Shaping a two-helix binder for NusB

NusB is a bacterial transcription antitermination protein, and the version here comes from Kordiimonadales. The site is a mostly helical surface bordered by loops, with exposed hydrophobic side chains set among polar and charged ones.

The target sequence, which may be one domain of the protein: MAQKNKSGGARSAARLAAVQATYQLLMSEEPNAVLTIDEYKKHRLGKEIEGIEFAKADEKLFSDVVEGTWNRAEELNSLIGSSLKDGWSTDRLEKLIHAILLTGAYELSARPDVPTAVIITEYVDVTHAFCERQEASFVNGVLDKIGKTVRS

The starting design, a 65-residue minibinder: NEEEEELKQKLLEAVFFAFVIIGALREADDDDDDEEYKKKLKKKLKKAKKEAKKVEEKYMKVINQ

Folding the sequences together gives this model.
């Protein structure tokens, strides 16, 4: 059973911010990953709201995940689509769930230095925080399939 | 249009606030002794998620017209 380790703070914050930035890109009519990354680094990361502040994000990890995810979105959507049930497509996904899957799939594909279990746990934890158990189980299942495909 | 863009920006801000609270809860996960702070954050998170959902519903209504 995977234990929730102390989050690296900075790495977990970077992943969380990358999910949000990817969500913002999915919502954009003219998405631009470079400008979105710059906006987040200047104005979003470490922002305090109502006295609530979390650890500074690892900016290199944030930039890598957002830019890499967006630049490879077609490939990543294909991986996600292949992991869905017959008759499902990625355009039917709620946008927050889609953002979580894209960023998780990117890390599984592009960051072999991070253990599969760590990646899946991180993105499932994001899903748990926003969504119900059903959505978290769905994300877990899809990322598990993708991990087996790209890390076998 | 301006209404659509305003709702989109409100939605992004509401979702961002929820992300900040989630980040704070993750930092607090090793403070099992600070249960009052975690309960406060969980309550704030619940409210933030309700607000984001409300804004999302308004936004979706506007873009589907």
């Amino acid at each position: 059973m995977a234990q929730k380790n102390k989050s690296g703070g900075a790495r977990s914050a970077a992943r969380l911010a990358a999910v949000q930035a990817t969500y913002q890109l999915l919502m954009s009519e003219e998405p631009n990953a470079v400008l979105t990354i710059d906006e987040y680094k200047k104005h979003r990361l470490g922002k305090e709201i109502e006295g609530i502040e979390f650890a500074k994000a690892d900016e290199k990890l944030f930039s890598d995940v957002v830019e890499g995810t967006w630049n490879r979105a077609e490939e990543l959507n294909s991986l996600i689509g292949s992991s869905l049930k017959d008759g499902w497509s990625t355009d039917r996904l709620e946008k927050l769930i889609h953002a979580i899957l894209l960023t998780g799939a990117y890390e599984l594909s592009a960051r072999p230095d991070v253990p599969t279990a760590v990646i899946i746990t991180e993105y499932v934890d994001v899903t748990h925080a926003f969504c119900e158990r059903q959505e978290a189980s769905f994300v877990n299942g899809v990322l598990d399939k993708i991990g087996k495909t790209v890390r076998s | 249009n301006e209404e659509e863009e305003e709702l989109k920006q409100k939605l992004l801000e509401a979702v961002f606030f929820a992300f900040v609270i989630i980040g704070a809860l993750r930092e607090a996960d090793d403070d099992d002794d600070d249960e009052e702070y975690k309960k406060k954050l969980k309550k704030k998170l619940k409210k933030a998620k309700k607000e984001a959902k409300k804004v999302e519903e308004k936004y979706m209504k506007v873009i589907n017209q």

The binder's first helix runs across target Y23, M27 and F130 and past a loop carrying I49, I52 and F54, while its second helix adds scattered contacts. All structures here are models, and every binding effect is computed from them, not measured. Each trial is compared with the parent sequence, the best design up to that point, and substitutions always refer to the binder.

The first trial, L11M+E13V+A18I, ranks much worse than the starting design. All three sit in the first helix. Valine cannot keep the salt bridge from binder E13 to target R44, methionine only grazes target Y23, and isoleucine rests on target F130 as alanine did. The lost charge pair or crowding at position 18 could contribute, but their effects cannot be separated.

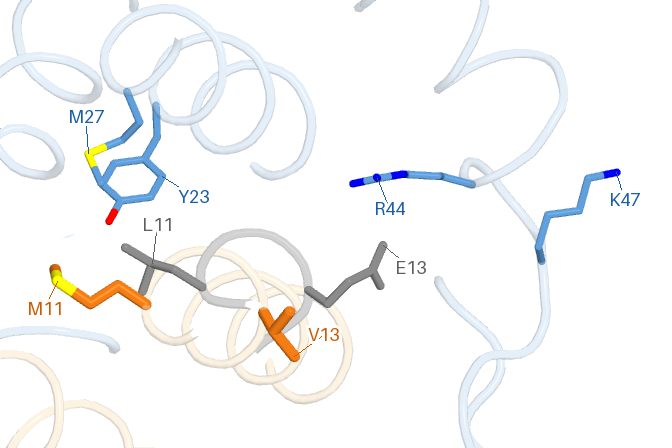
L11M and E13V near target Y23, M27 and R44, with old side chains in gray, new ones in orange and target residues in blue. Here and below, any dashes link polar atoms that lie close in one sampled model; the text follows the consensus of the predictions, so the two can differ.

K8E+E13M+V15A is predicted to diminish binding sharply. Binder K8 lies against target M27, a contact that glutamate hardly maintains, and methionine at 13 gives up the bridge to target R44. Alanine at 15 still meets target Y23, though with less hydrocarbon to cover the ring.

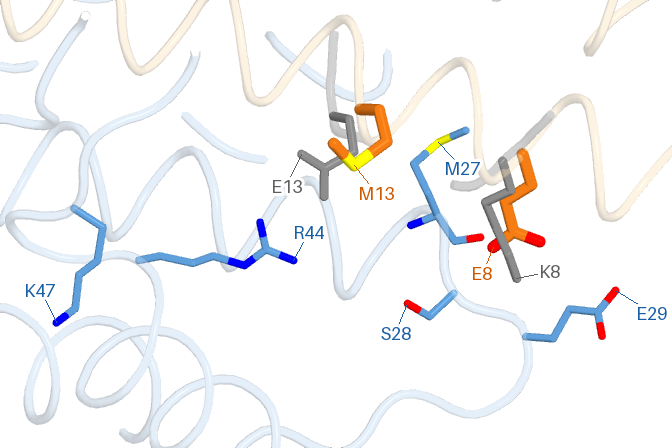
K8E and E13M beside target M27, S28, E29 and R44.

With F16D+F19V+L41S, predicted affinity is about unchanged. Aspartate at 16 replaces aromatic packing with a hydrogen bond to target Q20 and salt bridges to target R44 and K47. Valine at 19 stays against target L16, Q20 and F130 and picks up F54, but no longer reaches V19 or L96. Serine at 41, in the second helix, lets go of target I52. The new polar interactions may offset the lost packing, and the parent sequence stays.

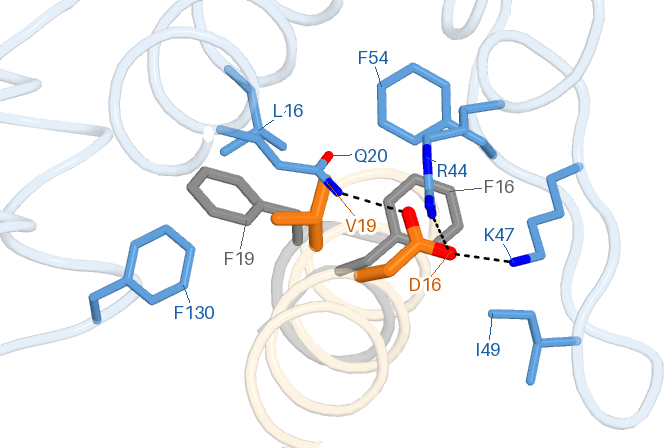
F19V and F16D among target L16, Q20, R44, K47 and F130.

K8L alone also ranks about level and is not kept. Leucine leans on target M27 just as lysine does, suggesting that the hydrocarbon part of the lysine already does this job.

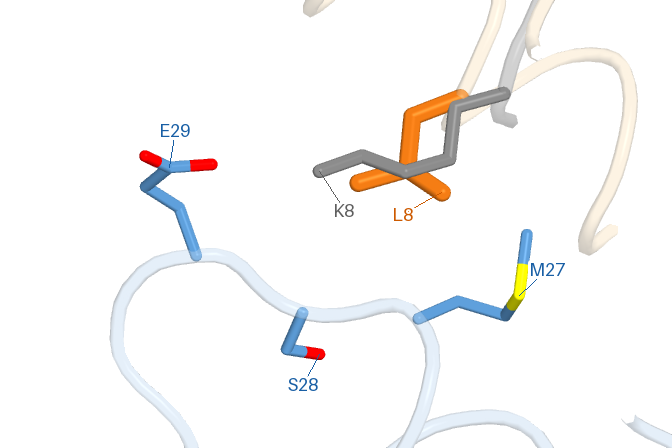
K8L next to target M27, S28 and E29.

The predicted effect of K49L is neutral. This second-helix lysine covers target F130 and hydrogen-bonds to the backbone of target A129. Leucine keeps only the packing, so the hydrogen bond seems dispensable here. The parent sequence retains lysine.

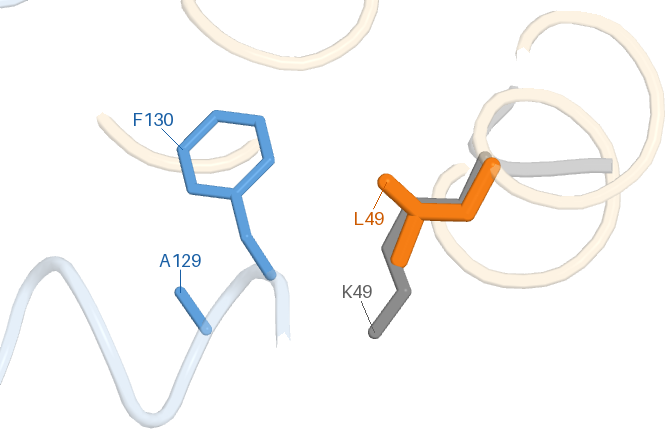
K49L with target A129 and F130.

F19Y is computed to be unfavorable. Binder F19 sits in a largely nonpolar pocket formed by target L16, V19, Q20, L96 and F130. Tyrosine holds most of these but loses L96, and the bridge from binder E13 to target R44 also disappears. A plausible reading is that the pocket poorly accommodates the added hydroxyl, which costs energy to bury without a partner.

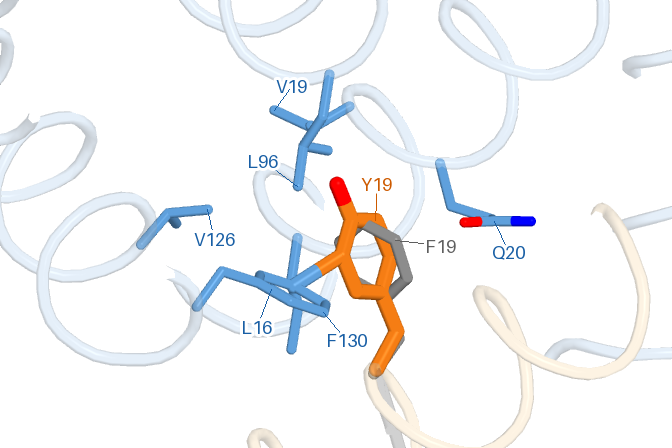
F19Y among target L16, V19, Q20, L96 and F130.

For L11Y, the predicted effect is strongly negative. Binder L11 only brushes target Y23 and M27, yet with tyrosine there the model cannot place the binder with confidence. The ring may be too bulky for this spot, though there are no reliable contacts to confirm it.

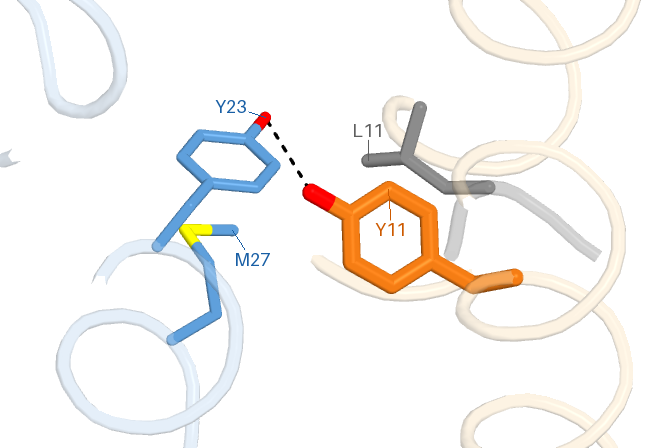
L11Y near target Y23 and M27.

F17L+F19N+E27D ranks far below the parent sequence. Leucine at 17 keeps target E50 but loses I49, and the shorter aspartate at 27 scarcely reaches target A55. Asparagine at 19 hydrogen-bonds to target Q20 and touches F130, but leaves the pocket's aliphatic side chains uncovered. That looks like a poor trade, although all three changes may share the cost.

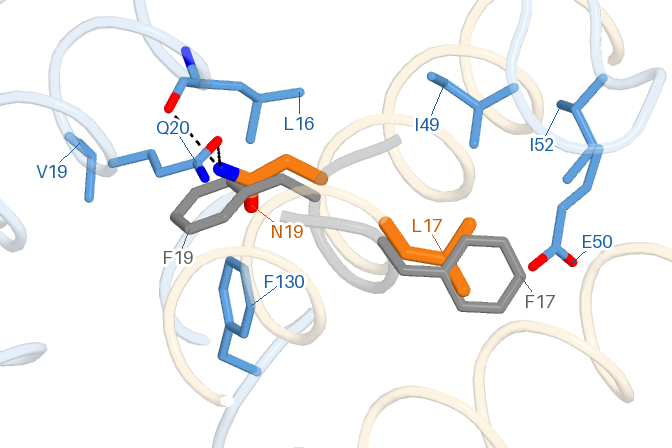
F19N and F17L with target L16, V19, Q20, I49 and F130.

F16L is predicted to boost binding greatly, and the result becomes the parent sequence. The phenylalanine lay against target Q20, R44 and I49. Leucine instead nestles against target Q20 and Q24, and its backbone hydrogen-bonds to Q20. Elsewhere, binder L11 settles onto target M27 and binder R26 bonds to the backbone of target D125. The smaller side chain seems to let the helix seat better. The salt bridge from binder E13 to target R44 is lost, so a better design can do without it.

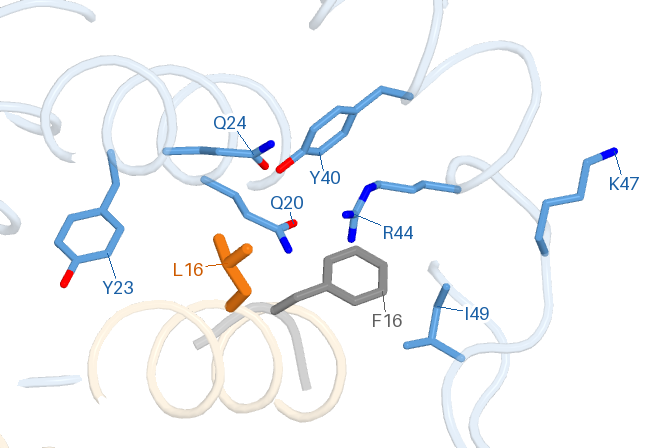
F16L among target Q20, Q24, R44 and I49.

E5R+I21L+E56K ranks better, and all three substitutions are carried forward. Binder E5 and E56 each sat near a target glutamate, E29 and E94 respectively. Arginine at 5 removes one repulsion while making little contact, and lysine at 56, in the second helix, turns the other into a salt bridge with added packing. Leucine at 21 rests on target I52, which isoleucine only skimmed. Each change makes chemical sense, but the gain belongs to the set.

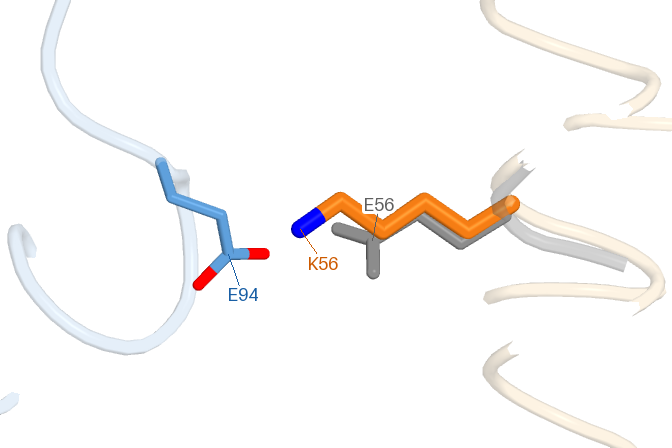
E56K beside target E94.

Predicted affinity is much lower with L12F+A18I+D31E. Binder L12 spans target Y23, Q24 and M27, whereas phenylalanine misses M27, and binder L16 loses target Q24. Isoleucine at 18 still meets target F130, and glutamate at 31 preserves a salt bridge to target K6. The larger side chains may disturb the seating of the helix.

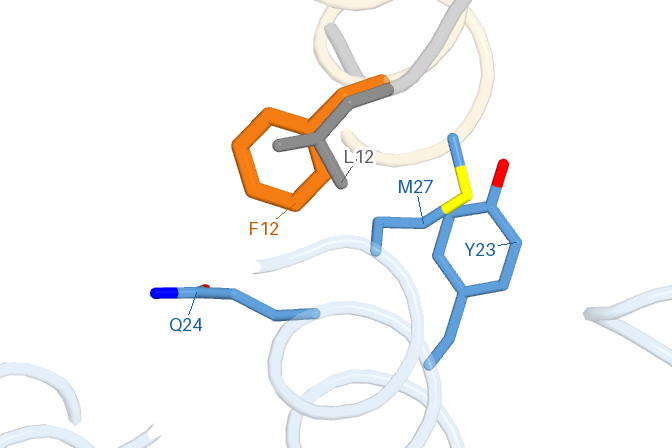
L12F against target Y23, Q24 and M27.

L12Q+F19I+K49L is computed to be highly unfavorable. It puts a polar amide on the patch around target Y23 and M27 and removes the ring from the pocket beside target F130, and no trustworthy binding arrangement emerges. Since K49L was neutral in an earlier parent sequence, suspicion falls on positions 12 and 19.

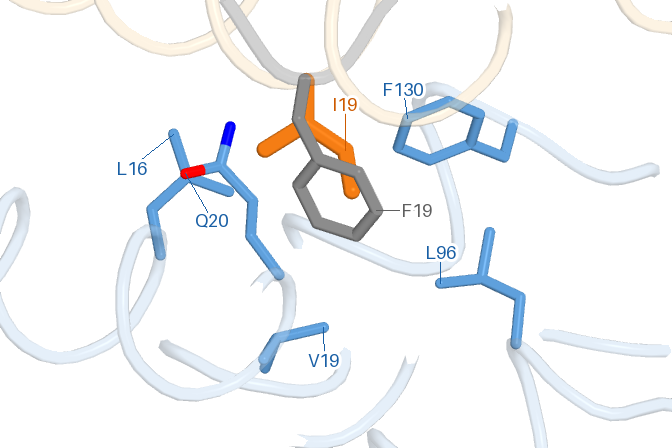
F19I with target L16, V19, Q20, L96 and F130.

The predicted effect of I22V+R26W+D29E is positive, making this the new parent sequence. Tryptophan at 26 trades arginine's hydrogen bond to the backbone of target D125 for broad packing across target S12, L16, D125 and V126. Valine at 22 keeps isoleucine's contacts with target L16, A129 and F130, and position 29 has no lasting contact before or after. The large ring is the likeliest source of the gain, though it is not tested alone.

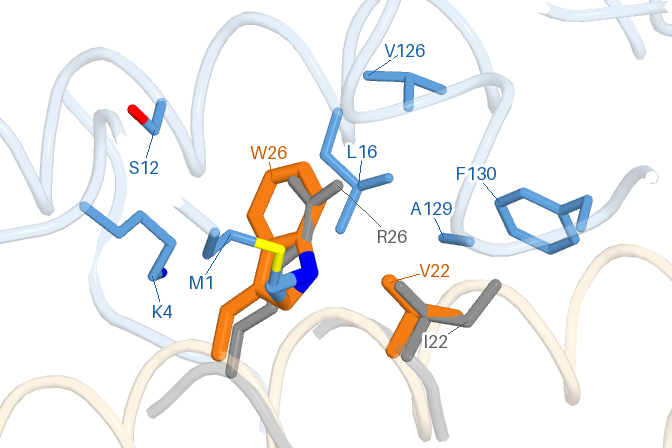
R26W and I22V near target S12, L16, V126, A129 and F130.

L16Q+A24S+K56Q ranks much worse. Glutamine at 16 loses leucine's close fit against target Q20 and Q24, and glutamine at 56 drops the salt bridge to target E94. Binder L12 also slips off target M27. Serine at 24 adds a hydrogen bond to the backbone of target E53, apparently too little to compensate.

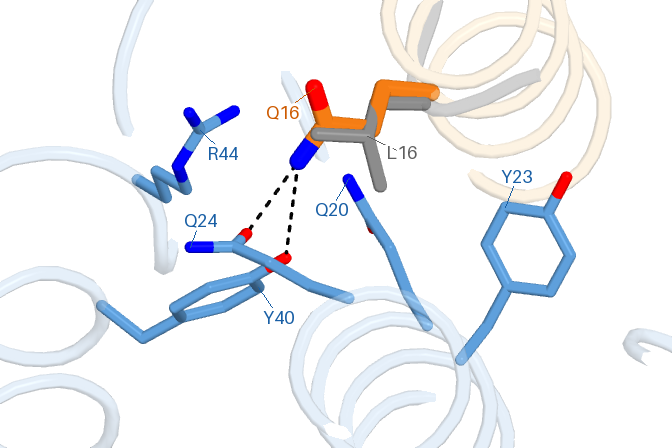
L16Q near target Q20, Q24 and R44.

F19Y+V20I+K56R is predicted to diminish binding substantially. Tyrosine now reaches the whole pocket, including target L96, isoleucine at 20 stays on target I49, I52 and F54, and arginine keeps the bridge to target E94 without lysine's packing. However, binder L16 loses its hydrogen bond to target Q20 and its contact with Q24. The result fits the earlier cost of tyrosine, and extra bulk may also shift the helix.

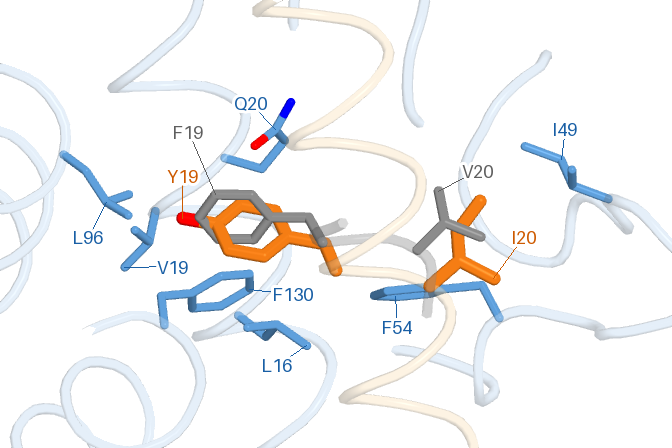
F19Y and V20I among target L16, V19, I49, F54, L96 and F130.

With L16I+V22I+W26D, predicted affinity falls a long way. Isoleucine at 16, branched closer to the backbone than leucine, retains only packing on target Q20. Aspartate at 26 abandons nearly all the surface that tryptophan covered, while isoleucine at 22 keeps the same partners as valine. Binder F17 and V20 also lose contacts with the target loop, suggesting that the disturbance spreads along the helix.

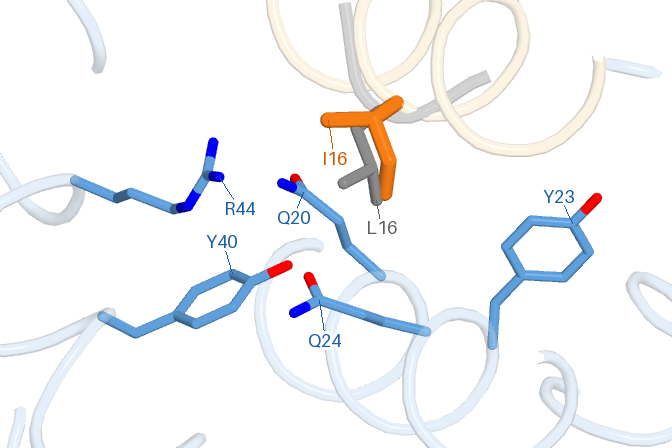
L16I near target Q20, Y23 and Q24.

L11R+A18S+V22L has a large negative predicted effect. Arginine at 11 leaves target M27 and pairs with target E94, while binder K56 loses that same partner, so one salt bridge merely replaces another. Binder K8 also loses its hydrogen bond to the backbone of target M27. Serine at 18 meets target F130, and leucine at 22 keeps valine's partners, leaving the changes around position 11 as the most visible cost.

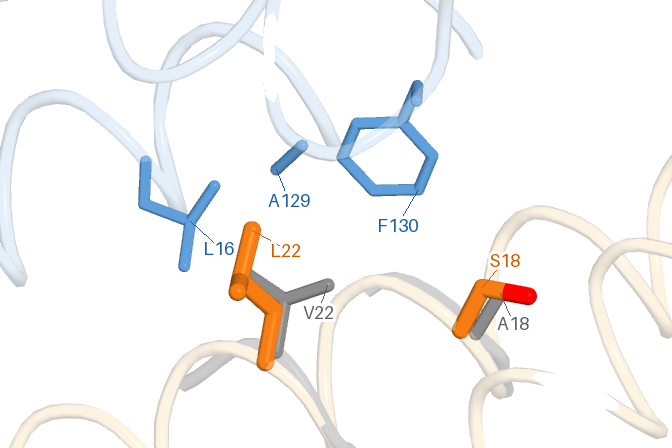
V22L and A18S beside target L16, A129 and F130.

V15A+K49L+K56E is computed to be very unfavorable. Glutamate at 56 again faces the like charge of target E94, alanine offers target Y23 less surface, and leucine at 49 keeps target F130 without the hydrogen bond to A129. Binder L16 loosens from target Q20 and Q24 as well. Given the earlier neutral K49L, the other two substitutions are the likelier causes.

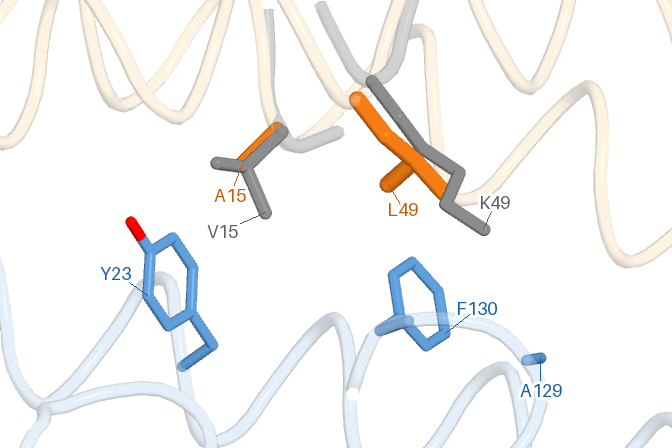
K49L and V15A with target Y23, A129 and F130.

L12I+E29R+K44Y ranks worse. Isoleucine at 12 touches target M27 but misses Y23 and Q24, arginine at 29 brings a positive charge near target K4, and tyrosine at 44 gives up lysine's contact with target I52. Binder L16, F17 and V20 lose interactions too, so both poorer packing and repulsion may contribute.

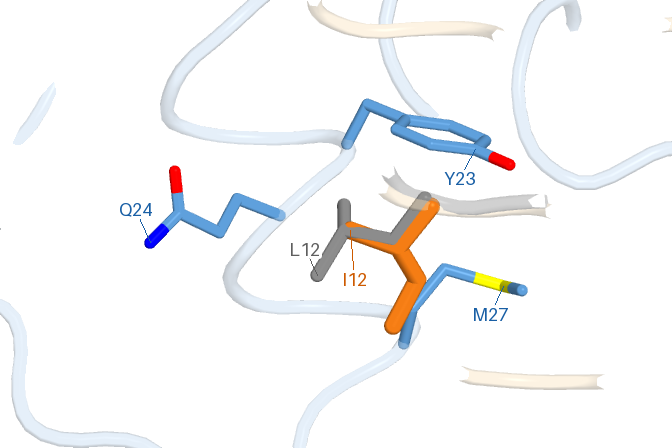
L12I beside target Y23, Q24 and M27.

The best design overall carries E5R+F16L+I21L+I22V+R26W+D29E+E56K. It ranks far better than the starting design, and its interface is modelled with confidence.

Its sequence: NEEERELKQKLLEAVLFAFVLVGALWEAEDDDDDEEYKKKLKKKLKKAKKEAKKVKEKYMKVINQ

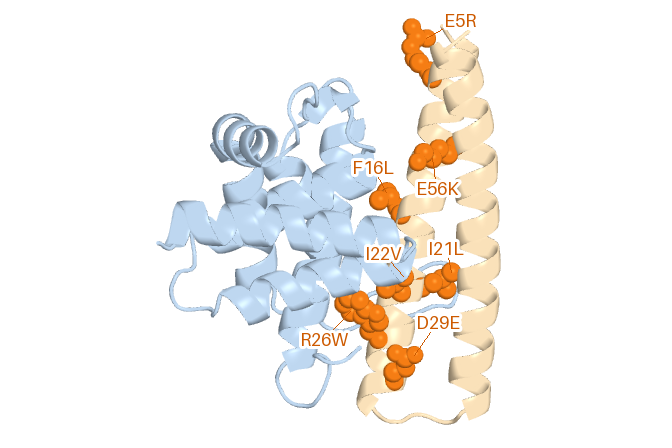
The final complex, with the target in pale blue, the binder in pale orange and side chains that differ from the start as orange spheres.

The predictions favor a binder whose first helix presents a well-fitted hydrophobic face. The clearest preference is for leucine at binder position 16, against target Q20 and Q24. Binder L11, L12 and V15 cover the patch around target Y23 and M27, and F19 fills the pocket lined by target L16, V19, L96 and F130. Binder V20 and L21 hold the loop around target I52, while V22 and the broad ring of W26 cover the surface from target L16 to V126 and A129. At the edges, positive residues at binder positions 5 and 56 complement target E29 and E94, although that evidence comes from combined substitutions. Binder positions 8 and 49 each accept lysine or leucine.

The predictions argue most directly against tyrosine at binder positions 11 and 19. Less certainly, they disfavor replacing L12, shrinking V15, enlarging A18, putting glutamine or isoleucine at 16, trading W26 for a small acid, and placing a negative charge opposite target E94. Across these models, a new hydrogen bond or salt bridge seldom makes up for disturbed packing along the first helix.